Shaping a Minibinder for RsfS

The target was the ribosomal silencing factor RsfS, and the binder was a helical miniprotein of 65 residues. All structures and binding effects described here came from computational prediction, and none was measured.

Target sequence: MTGKLQTVVDAIESKKAKGILVLDFQGESSLCDYAVICTGSSNRNIQAITDEVDKKIRESGEIRLGIEGYDEAKWVLVDLDDIVVHIMDEETRDYYKLEVLWNEAKEIIKR

Starting design: MSEFRRKLNKIADEILEALENGIYDLEEGLEVLAEKVREEFGEGADPIIYLYASRVANEWERRRQ

Modelled complex:
């Protein structure tokens, strides 16, 4: 696992994210190399997870391209270029089922 | 669903082609992208729209240089 990916996983774990899933697209996706998907327990927890990911990525000297969905905090996307992080409430995650959408990717972490 | 992913990639490819042919400028192209993705995913899909829009914008900038 790359140091950047480990930084992301550590950040979301430190803020009590649940259902952590890391998908490795094995170079087969033009969107990203890895998708990180997790569930936050509330809007504030989702924002806290997002803030921690952004902070740790910035401190490590890595580039963050964008954050979408922060204010509503139902589905926040953090674009880190080769890694895309999805921080979702339980209802939204159950509705969109991103792990089914991308079921051809290799699951390398599932907690 | 892999069919769903193919539809998204097709939308992105169509927008890139329209940009290349001068049918849209970038802002217009990204608006059309958003409309087409909402038709497929519904109103809650803003994060996936932003992801695809970001990748289309990046690829368009690469082609211009």
């Amino acid at each position: 696992m790359t140091g950047k990916l480990q930084t992301v996983v550590d950040a979301i774990e430190s803020k009590k994210a649940k259902g952590i899933l890391v998908l490795d697209f094995q170079g087969e996706s033009s969107l990203c190399d890895y998708a990180v998907i997790c569930t936050g327990s509330s809007n504030r927890n989702i924002q806290a997870i997002t803030d921690e990911v952004d902070k740790k990525i910035r401190e490590s000297g890595e580039i963050r391209l964008g954050i979408e969905g922060y204010d509503e905090a139902k589905w926040v996307l953090v674009d880190l270029d080769d890694i895309v992080v999805h921080i979702m409430d339980e209802e939204t995650r159950d509705y969109y089922k991103l792990e089914v959408l991308w079921n051809e990717a290799k699951e390398i972490i599932k907690r | 669903m892999s069919e769903f992913r193919r539809k998204l990639n097709k939308i992105a490819d169509e927008i890139l082609e329209a940009l290349e042919n001068g049918i849209y400028d970038l802002e217009e192209g990204l608006e059309v992208l958003a409309e087409k993705v909402r038709e497929e995913f519904g109103e809650g899909a803003d994060p996936i729209i932003y992801l695809y829009a970001s990748r289309v914008a990046n690829e368009w900038e690469r082609r211009r240089q």

The starting design rested mainly on its third helix. Along that helix, Pro47 lay against target Trp75 and Leu77, Ile48 against target Trp75 and Trp102, and Tyr50 against target Glu68. Binder Leu51 sat among target Leu31, Leu77 and Val84, while binder Tyr52 and Arg55 both leaned on that same Leu31. Arg55 also formed a salt bridge with target Asp79 and hydrogen bonds to the target backbone.

In the loop before this helix, the backbone of binder Gly44 and Ala45 hydrogen-bonded to target Tyr96. From the first helix, Phe4 touched target Leu101, and Arg5 lay on target Trp102 while pairing with target Glu104. Each step below changed the binder, starting from the best design so far.

1. The Ala34→Val and Ala45→Trp variant showed improved predicted binding to the target. Position 34, in the second helix, made no lasting target contact with either side chain. In the loop, Ala45 had offered only a backbone hydrogen bond, whereas tryptophan spread across target Trp75, Tyr96, Leu98 and Leu101. Binder Arg5 also gained contacts with target Phe25 and the backbone of Glu28. A broad indole ring suits an aromatic and aliphatic patch, so Trp45 was the likelier contributor, although neither substitution was tried alone. Both were carried forward.

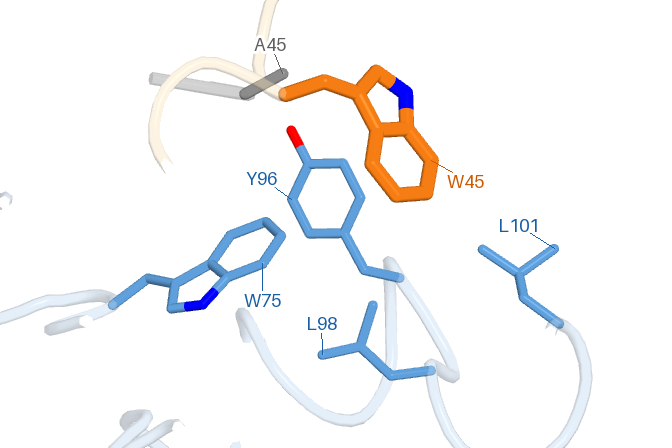
Ala45→Trp beside target Trp75, Tyr96, Leu98 and Leu101, with the old side chain in gray, the new one in orange and target residues in blue. These views use one predicted model apiece and draw its polar contacts as dashes; the discussion ignores those that don't recur across predictions.

2. Leu51→Ala amounted to a large downgrade in predicted binding. From the third helix, leucine had reached into the hydrophobic cluster of target Leu31, Leu77 and Val84. With alanine, the binder could not be placed reliably on the target, so there were no new contacts to interpret. A lone methyl group probably left too much of that cluster uncovered, and Leu51 stayed.

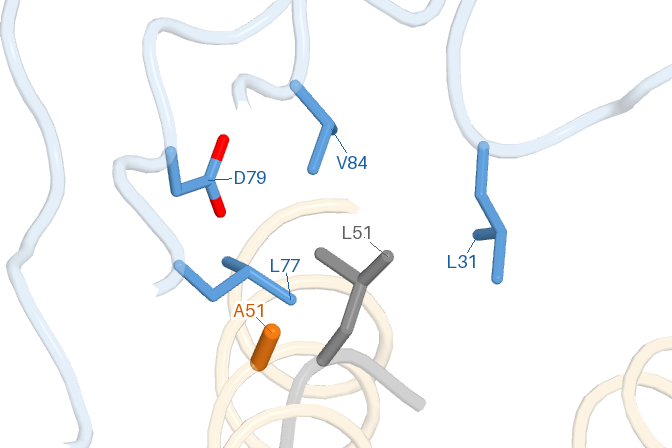
Leu51→Ala with target Leu31, Leu77, Asp79 and Val84.

3. The Pro47→Trp variant looked like a far worse binder in the prediction than the best design so far. Proline, near the start of the third helix, had fitted against target Trp75 and Leu77. The variant had no trustworthy bound arrangement. One plausible reading was that a rigid double ring needed more room than this site offered, and the substitution was dropped.

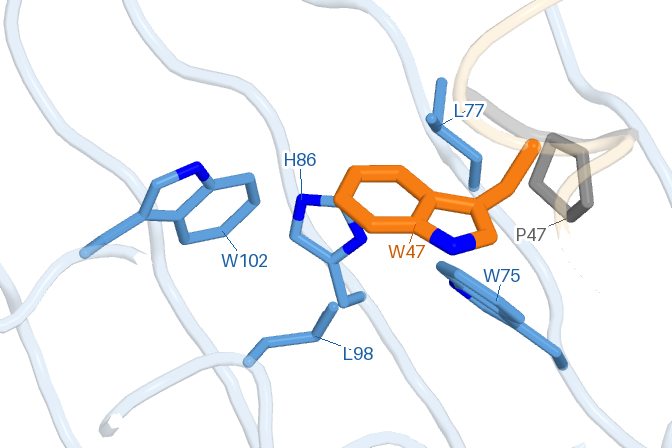
Pro47→Trp, overlaid on the earlier design's pose, with target Trp75, Leu77, His86, Leu98 and Trp102.

4. The Asn9→Tyr variant showed greatly reduced computed binding. Asparagine, in the first helix, had only grazed target Ser30, and with tyrosine the binder's position became uncertain. So faint a contact did little to explain the loss, though a bulky ring may have been hard to fit beside the target loop. Asn9 was kept.

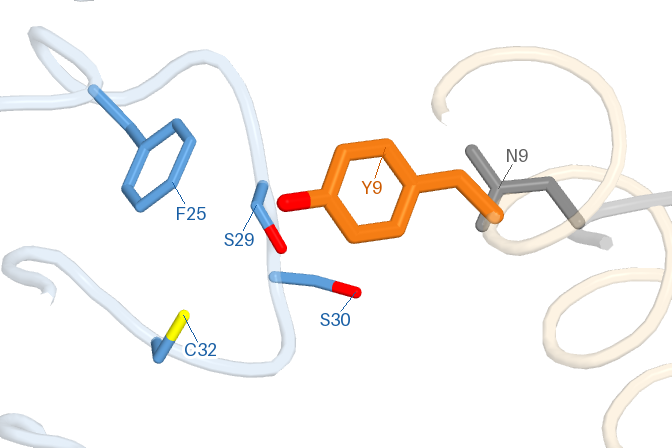
Asn9→Tyr near target Phe25, Ser29, Ser30 and Cys32.

5. Tyr50→Leu counted as a downgrade to modelled binding. Tyrosine had extended from the third helix to lie against target Glu68, while the leucine variant gave no dependable picture of the complex. Leucine is shorter and lacks both the flat ring and the hydroxyl, which may have made it a poorer neighbor for the glutamate. Tyr50 remained.

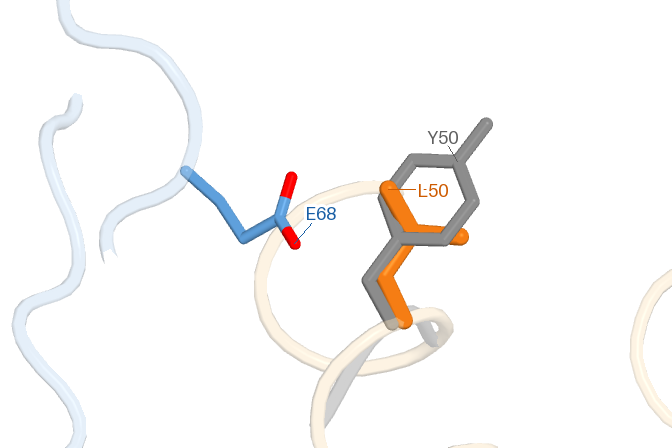
Tyr50→Leu beside target Glu68.

6. The Arg5→Glu variant looked like a far better binder, by prediction, than the best design so far. Arginine had touched target Phe25 and Trp102, bonded to the backbone of Glu28 and formed a salt bridge with Glu104. Glutamate instead settled against target Ser29, hydrogen-bonding to it and to the backbone of Ser30. Binder Asn9 gained its own hydrogen bond to target Ser30. A carboxylate is a good acceptor for serine hydroxyls and backbone amides, and this hold on the loop apparently outweighed what was given up. Those losses included contacts of binder Ser2, Ile48 and Arg55 with target Leu101, Trp102 and the Leu31 side chain, respectively. Glu5 was carried forward.

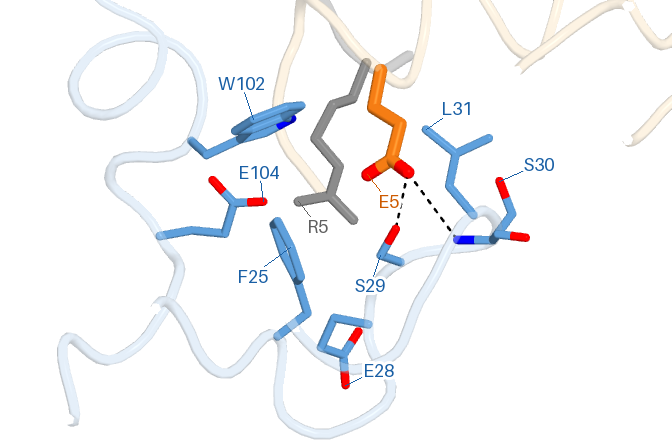
Arg5→Glu among target Phe25, Glu28, Ser29, Ser30, Trp102 and Glu104.

7. The Asn9→Arg variant showed much weaker predicted binding. The hydrogen bond to target Ser30 gave way to a glancing touch, suggesting that arginine was too long to place its polar end where asparagine had. Binder Ile48 regained target Trp102, but binder Phe4 lost it, and binder Tyr50 came away from target Gly66 and Leu77, which it had also been touching by this stage. The substitution was set aside.

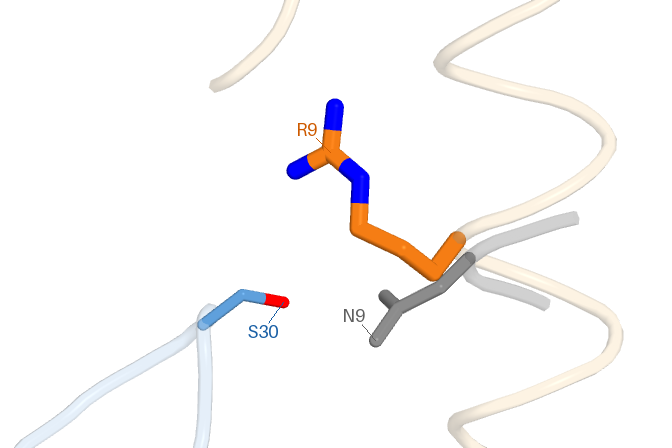
Asn9→Arg beside target Ser30.

8. Together, Glu5→Gln and Glu43→Lys were a large downgrade to computed binding. Gln5 lost the hydrogen bonds to target Ser29 and Ser30 and merely brushed target Leu31 and Trp102. In the binder loop, Glu43 had been in faint contact with target Tyr96, and lysine found no stable partner. Binder Tyr50 again left target Gly66 and Leu77. A neutral amide may have held the serine loop less well than a carboxylate, but the charge reversal at position 43 could also have mattered. Neither was kept.

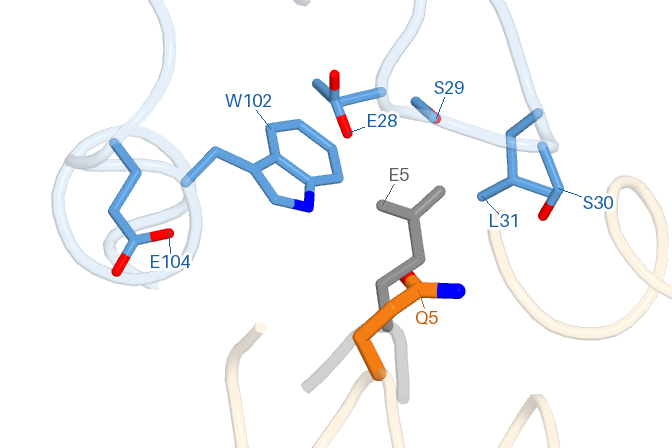
Glu5→Gln with target Ser29, Ser30, Leu31 and Trp102.

9. As modelled, the Leu51→Val variant looked like a much poorer binder than the best design so far. Valine still touched target Leu77 but no longer reached Leu31 or Val84, and binder Phe4 and Tyr50 lost contacts too. Valine is hydrophobic, but it is one carbon shorter and branches next to the backbone, which is less favorable in a helix. The site seemed to need leucine's shape as well as its greasiness, and Leu51 stayed.

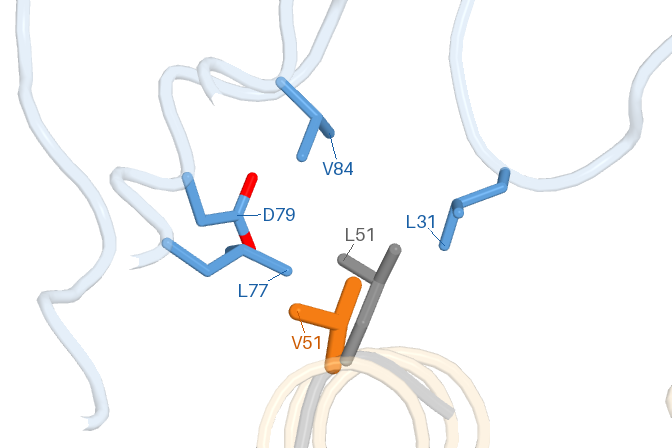
Leu51→Val with target Leu31, Leu77, Asp79 and Val84.

10. The Tyr50→Arg variant showed sharply reduced predicted binding. Tyrosine had covered target Gly66, Glu68 and Leu77, whereas arginine touched only Glu68 and, despite its opposite charge, formed no salt bridge with it. Binder Phe4 also lost target Trp102. A glycine in a strand leaves a flat surface where a ring can lie, which may explain why neither leucine nor arginine could stand in. Tyr50 was retained.

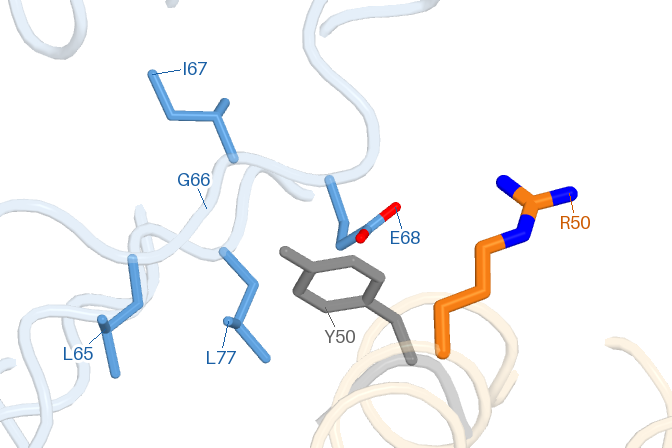
Tyr50→Arg beside target Leu65, Gly66, Ile67, Glu68 and Leu77.

11. Asn9→Gly came out as a large downgrade to expected binding. Removing the side chain removed the hydrogen bond to target Ser30. Binder Tyr50 lost target Gly66 and Leu77, although binder Ile48 picked up target Trp102. Excess bulk could not explain this result, which pointed instead to the missing polar contact, perhaps along with glycine's tendency to loosen a helix. Asn9 stayed.

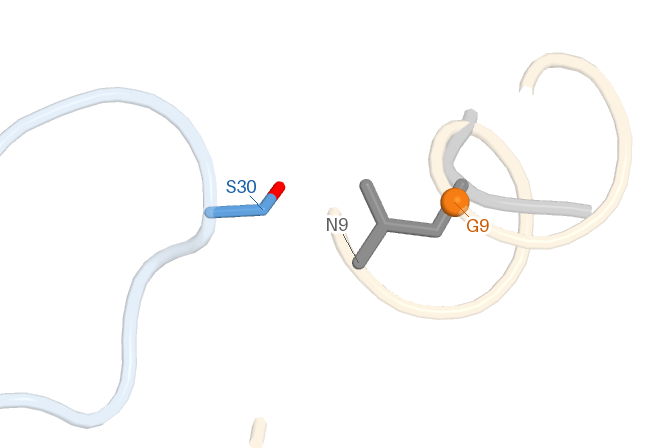
Asn9→Gly beside target Ser30.

12. The Glu5→Leu and Arg55→Ile variant was predicted to be a far worse binder than the best design so far. Glu5 had bonded to target Ser29 and Ser30, while Arg55 had paired with target Asp79 and bonded to the backbone of target Leu31 and Asp81. No reliable complex emerged for the variant. Hydrocarbon side chains cannot make any of those bonds, but the cost could not be divided between the two substitutions. Both were discarded.

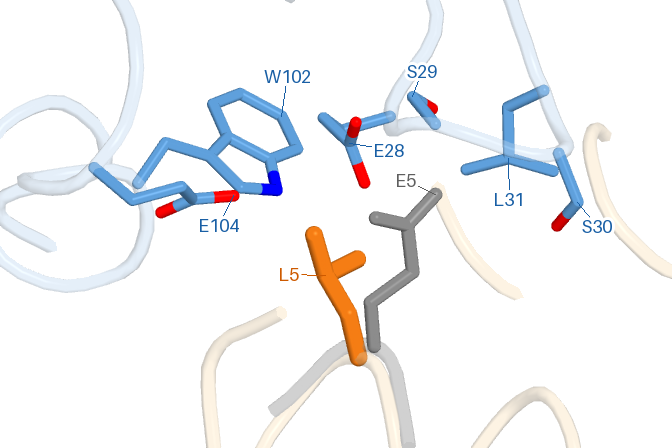
Glu5→Leu, overlaid on the earlier design's pose, with target Ser29, Ser30, Leu31 and Trp102.

13. The Pro47→Ile and Arg55→Asn variant showed greatly reduced modelled binding. Its placement was too uncertain for contacts to be assigned. Asparagine lacks the length and charge with which arginine had reached target Asp79, and branched isoleucine may have sat awkwardly where proline had met target Trp75 and Leu77. Either could have been responsible, and neither was kept.

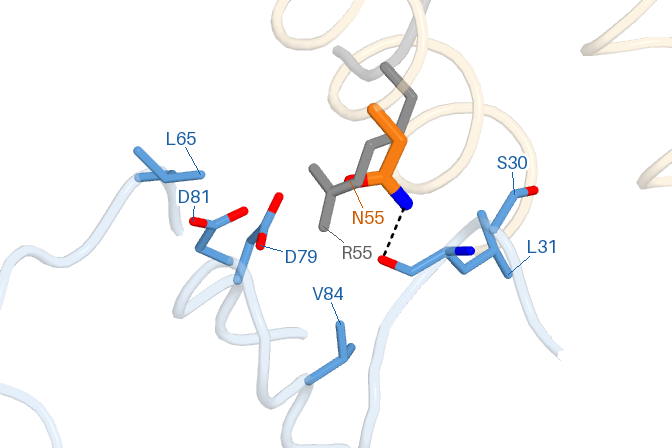
Arg55→Asn with target Leu31, Asp79, Asp81 and Val84.

14. Glu5→Asn with Pro47→Lys was a roughly neutral change for predicted binding. Asn5 left the serine loop and hydrogen-bonded to target Trp102, Glu104 and the backbone of Leu101. Lys47 kept proline's contacts with target Trp75 and Leu77, added Glu68 and bonded to the Trp75 backbone. Elsewhere on the binder, Ser2, Ile48 and Arg55 gained contacts, while Phe4, Asn9 and Trp45 lost some. The exchanges appeared to balance, though one substitution may have masked the other's cost. The best design so far stayed unchanged.

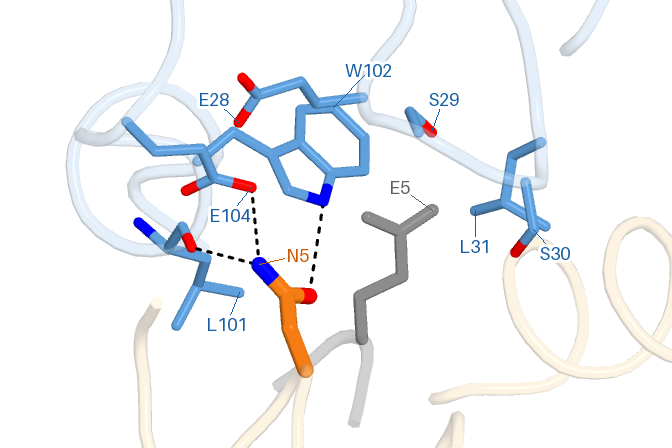
Glu5→Asn among target Ser29, Ser30, Leu101, Trp102 and Glu104.

15. The Asp46→Glu and Pro47→Ala variant looked like a better binder in the prediction than the best design so far. Glu46 only skimmed target Glu68, as aspartate had, and Ala47 lay on target Trp75 and Leu77, as proline had. The contacts therefore did not explain the gain. Glutamate and alanine both favor helices and may have helped the start of the third helix settle, but their effects were not separated. Both were carried forward.

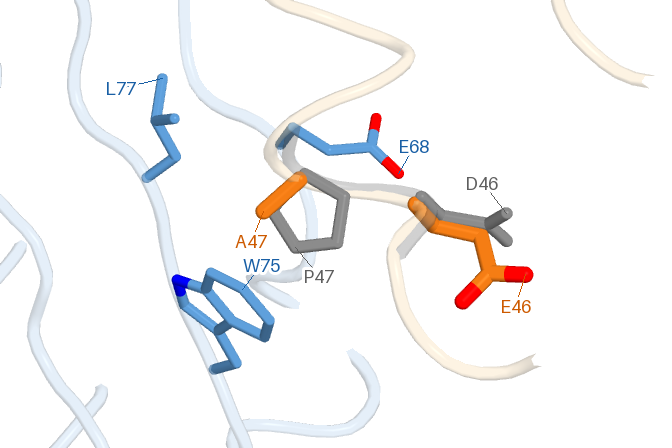
Asp46→Glu and Pro47→Ala with target Glu68, Trp75 and Leu77.

16. Leu51→Val, tried on this updated design, showed much weaker computed binding. This time valine touched both target Leu31 and Leu77, yet it still fell short of Val84. With no contacts lost elsewhere, the result strengthened the inference that the side chain had to span the whole hydrophobic cluster. Leu51 was kept.

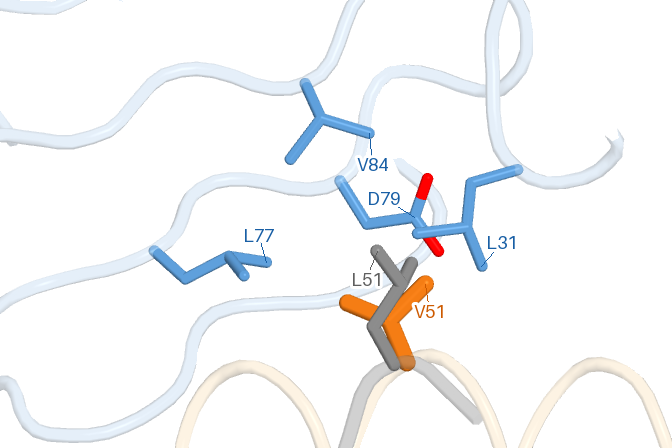
Leu51→Val beside target Leu31, Leu77, Asp79 and Val84.

17. Asn9→Arg, also revisited, was a large downgrade to predicted binding. Once more the hydrogen bond to target Ser30 dwindled to a marginal contact. Binder Phe4 lost target Trp102, while binder Glu5 moved against it. The same result in two backgrounds suggested a preference for a short polar side chain here, and Asn9 remained.

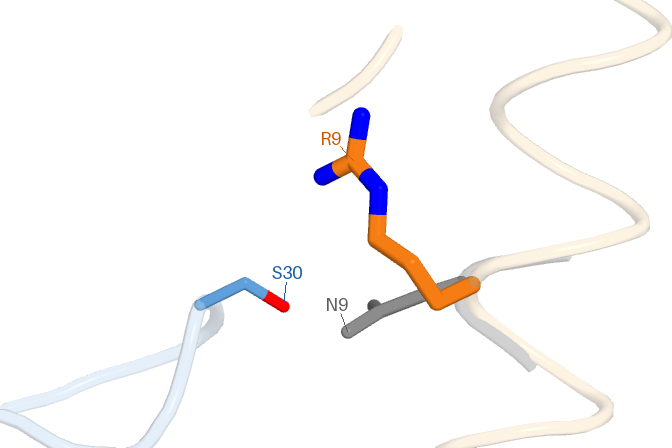
Asn9→Arg next to target Ser30.

18. The Phe4→Tyr and Glu5→His variant looked, as computed, like a far worse binder than the best design so far. Tyr4 kept target Leu101 but lost Trp102, and His5 gave up the hydrogen bond to target Ser29 for a light touch on Leu31. Binder Asn9 lost its bond to target Ser30, and binder Trp45 slipped off target Trp75. Release of the serine loop was a plausible cause, though the added hydroxyl at position 4 could have contributed. Both substitutions were dropped.

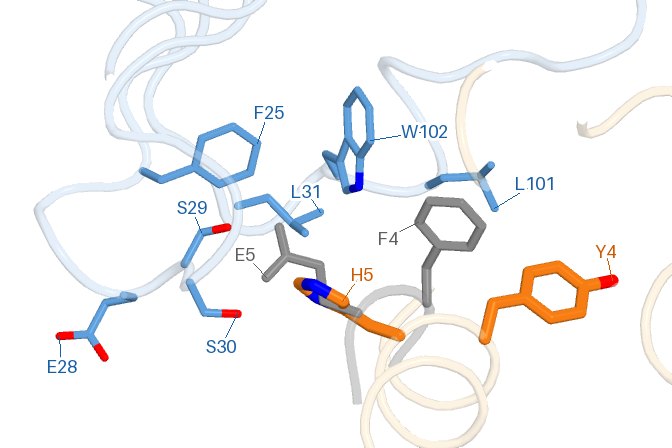
Phe4→Tyr and Glu5→His with target Ser29, Ser30, Leu31, Leu101 and Trp102.

19. The Tyr52→Leu variant showed improved predicted binding. Tyrosine had rested on target Leu31 from the third helix, and leucine hardly reached it, so the local contact did not account for the gain. The additions came elsewhere: binder Ser2 bonded to the backbone of target Leu101, and binder Glu5 both lay against and hydrogen-bonded to target Trp102. The smaller side chain may have let the binder's amino-terminal end seat more closely. Leu52 was kept.

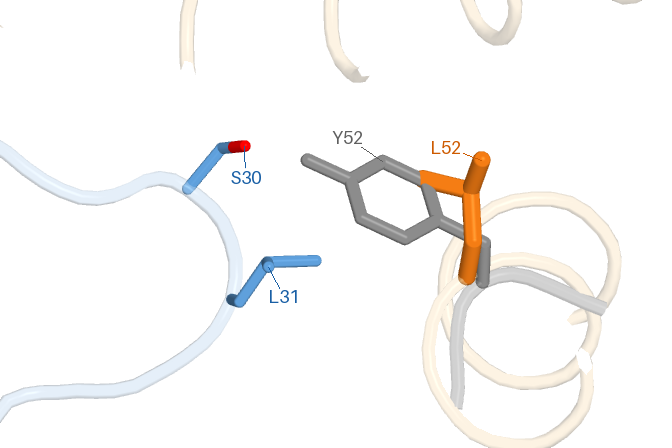
Tyr52→Leu beside target Ser30 and Leu31.

The overall best design came from step 19 and carried Arg5→Glu, Ala34→Val, Ala45→Trp, Asp46→Glu, Pro47→Ala and Tyr52→Leu. It was predicted to bind far better than the starting design, and its interface was modelled with confidence.

Final design: MSEFERKLNKIADEILEALENGIYDLEEGLEVLVEKVREEFGEGWEAIIYLLASRVANEWERRRQ

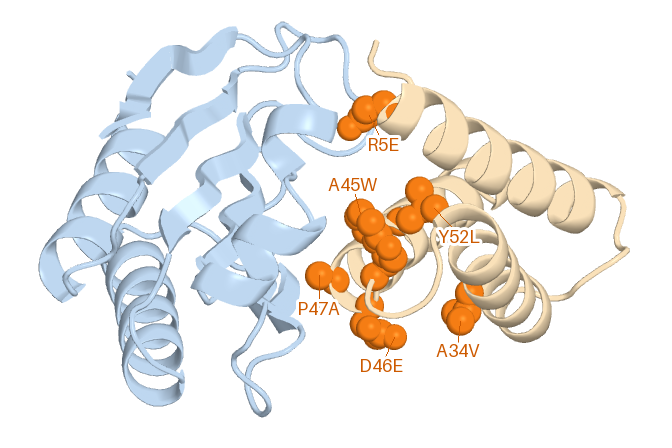
The whole final complex, with the target in pale blue, the binder in pale orange and the side chains that differ from the start as orange spheres.

The predictions favored a binder that covered the target's hydrophobic strand surface with closely fitting side chains. At its center were leucine at binder position 51, spanning target Leu31, Leu77 and Val84, and tyrosine at 50, lying over target Gly66, Glu68 and Leu77. Tryptophan at 45 extended the cover to target Trp75, Tyr96 and Leu101, and alanine at 47 sufficed against target Trp75 and Leu77, though each arrived with a second substitution. Binder Phe4 lay on target Leu101 and Trp102, and at position 52 leucine was preferred to tyrosine.

Around that core, the predictions favored polar partners for the target's loops: glutamate at binder position 5 for target Ser29 and Trp102, and asparagine at 9 for target Ser30. Arginine at 55 suited target Asp79 and the nearby backbone, although it was replaced only in paired substitutions. The predictions disfavored shortening Leu51, removing the ring at 50, placing tryptophan at 47, and putting either a large side chain or glycine at 9. They also cautioned against choosing by charge alone, since arginine did worse than glutamate near target Glu104 and worse than tyrosine beside target Glu68.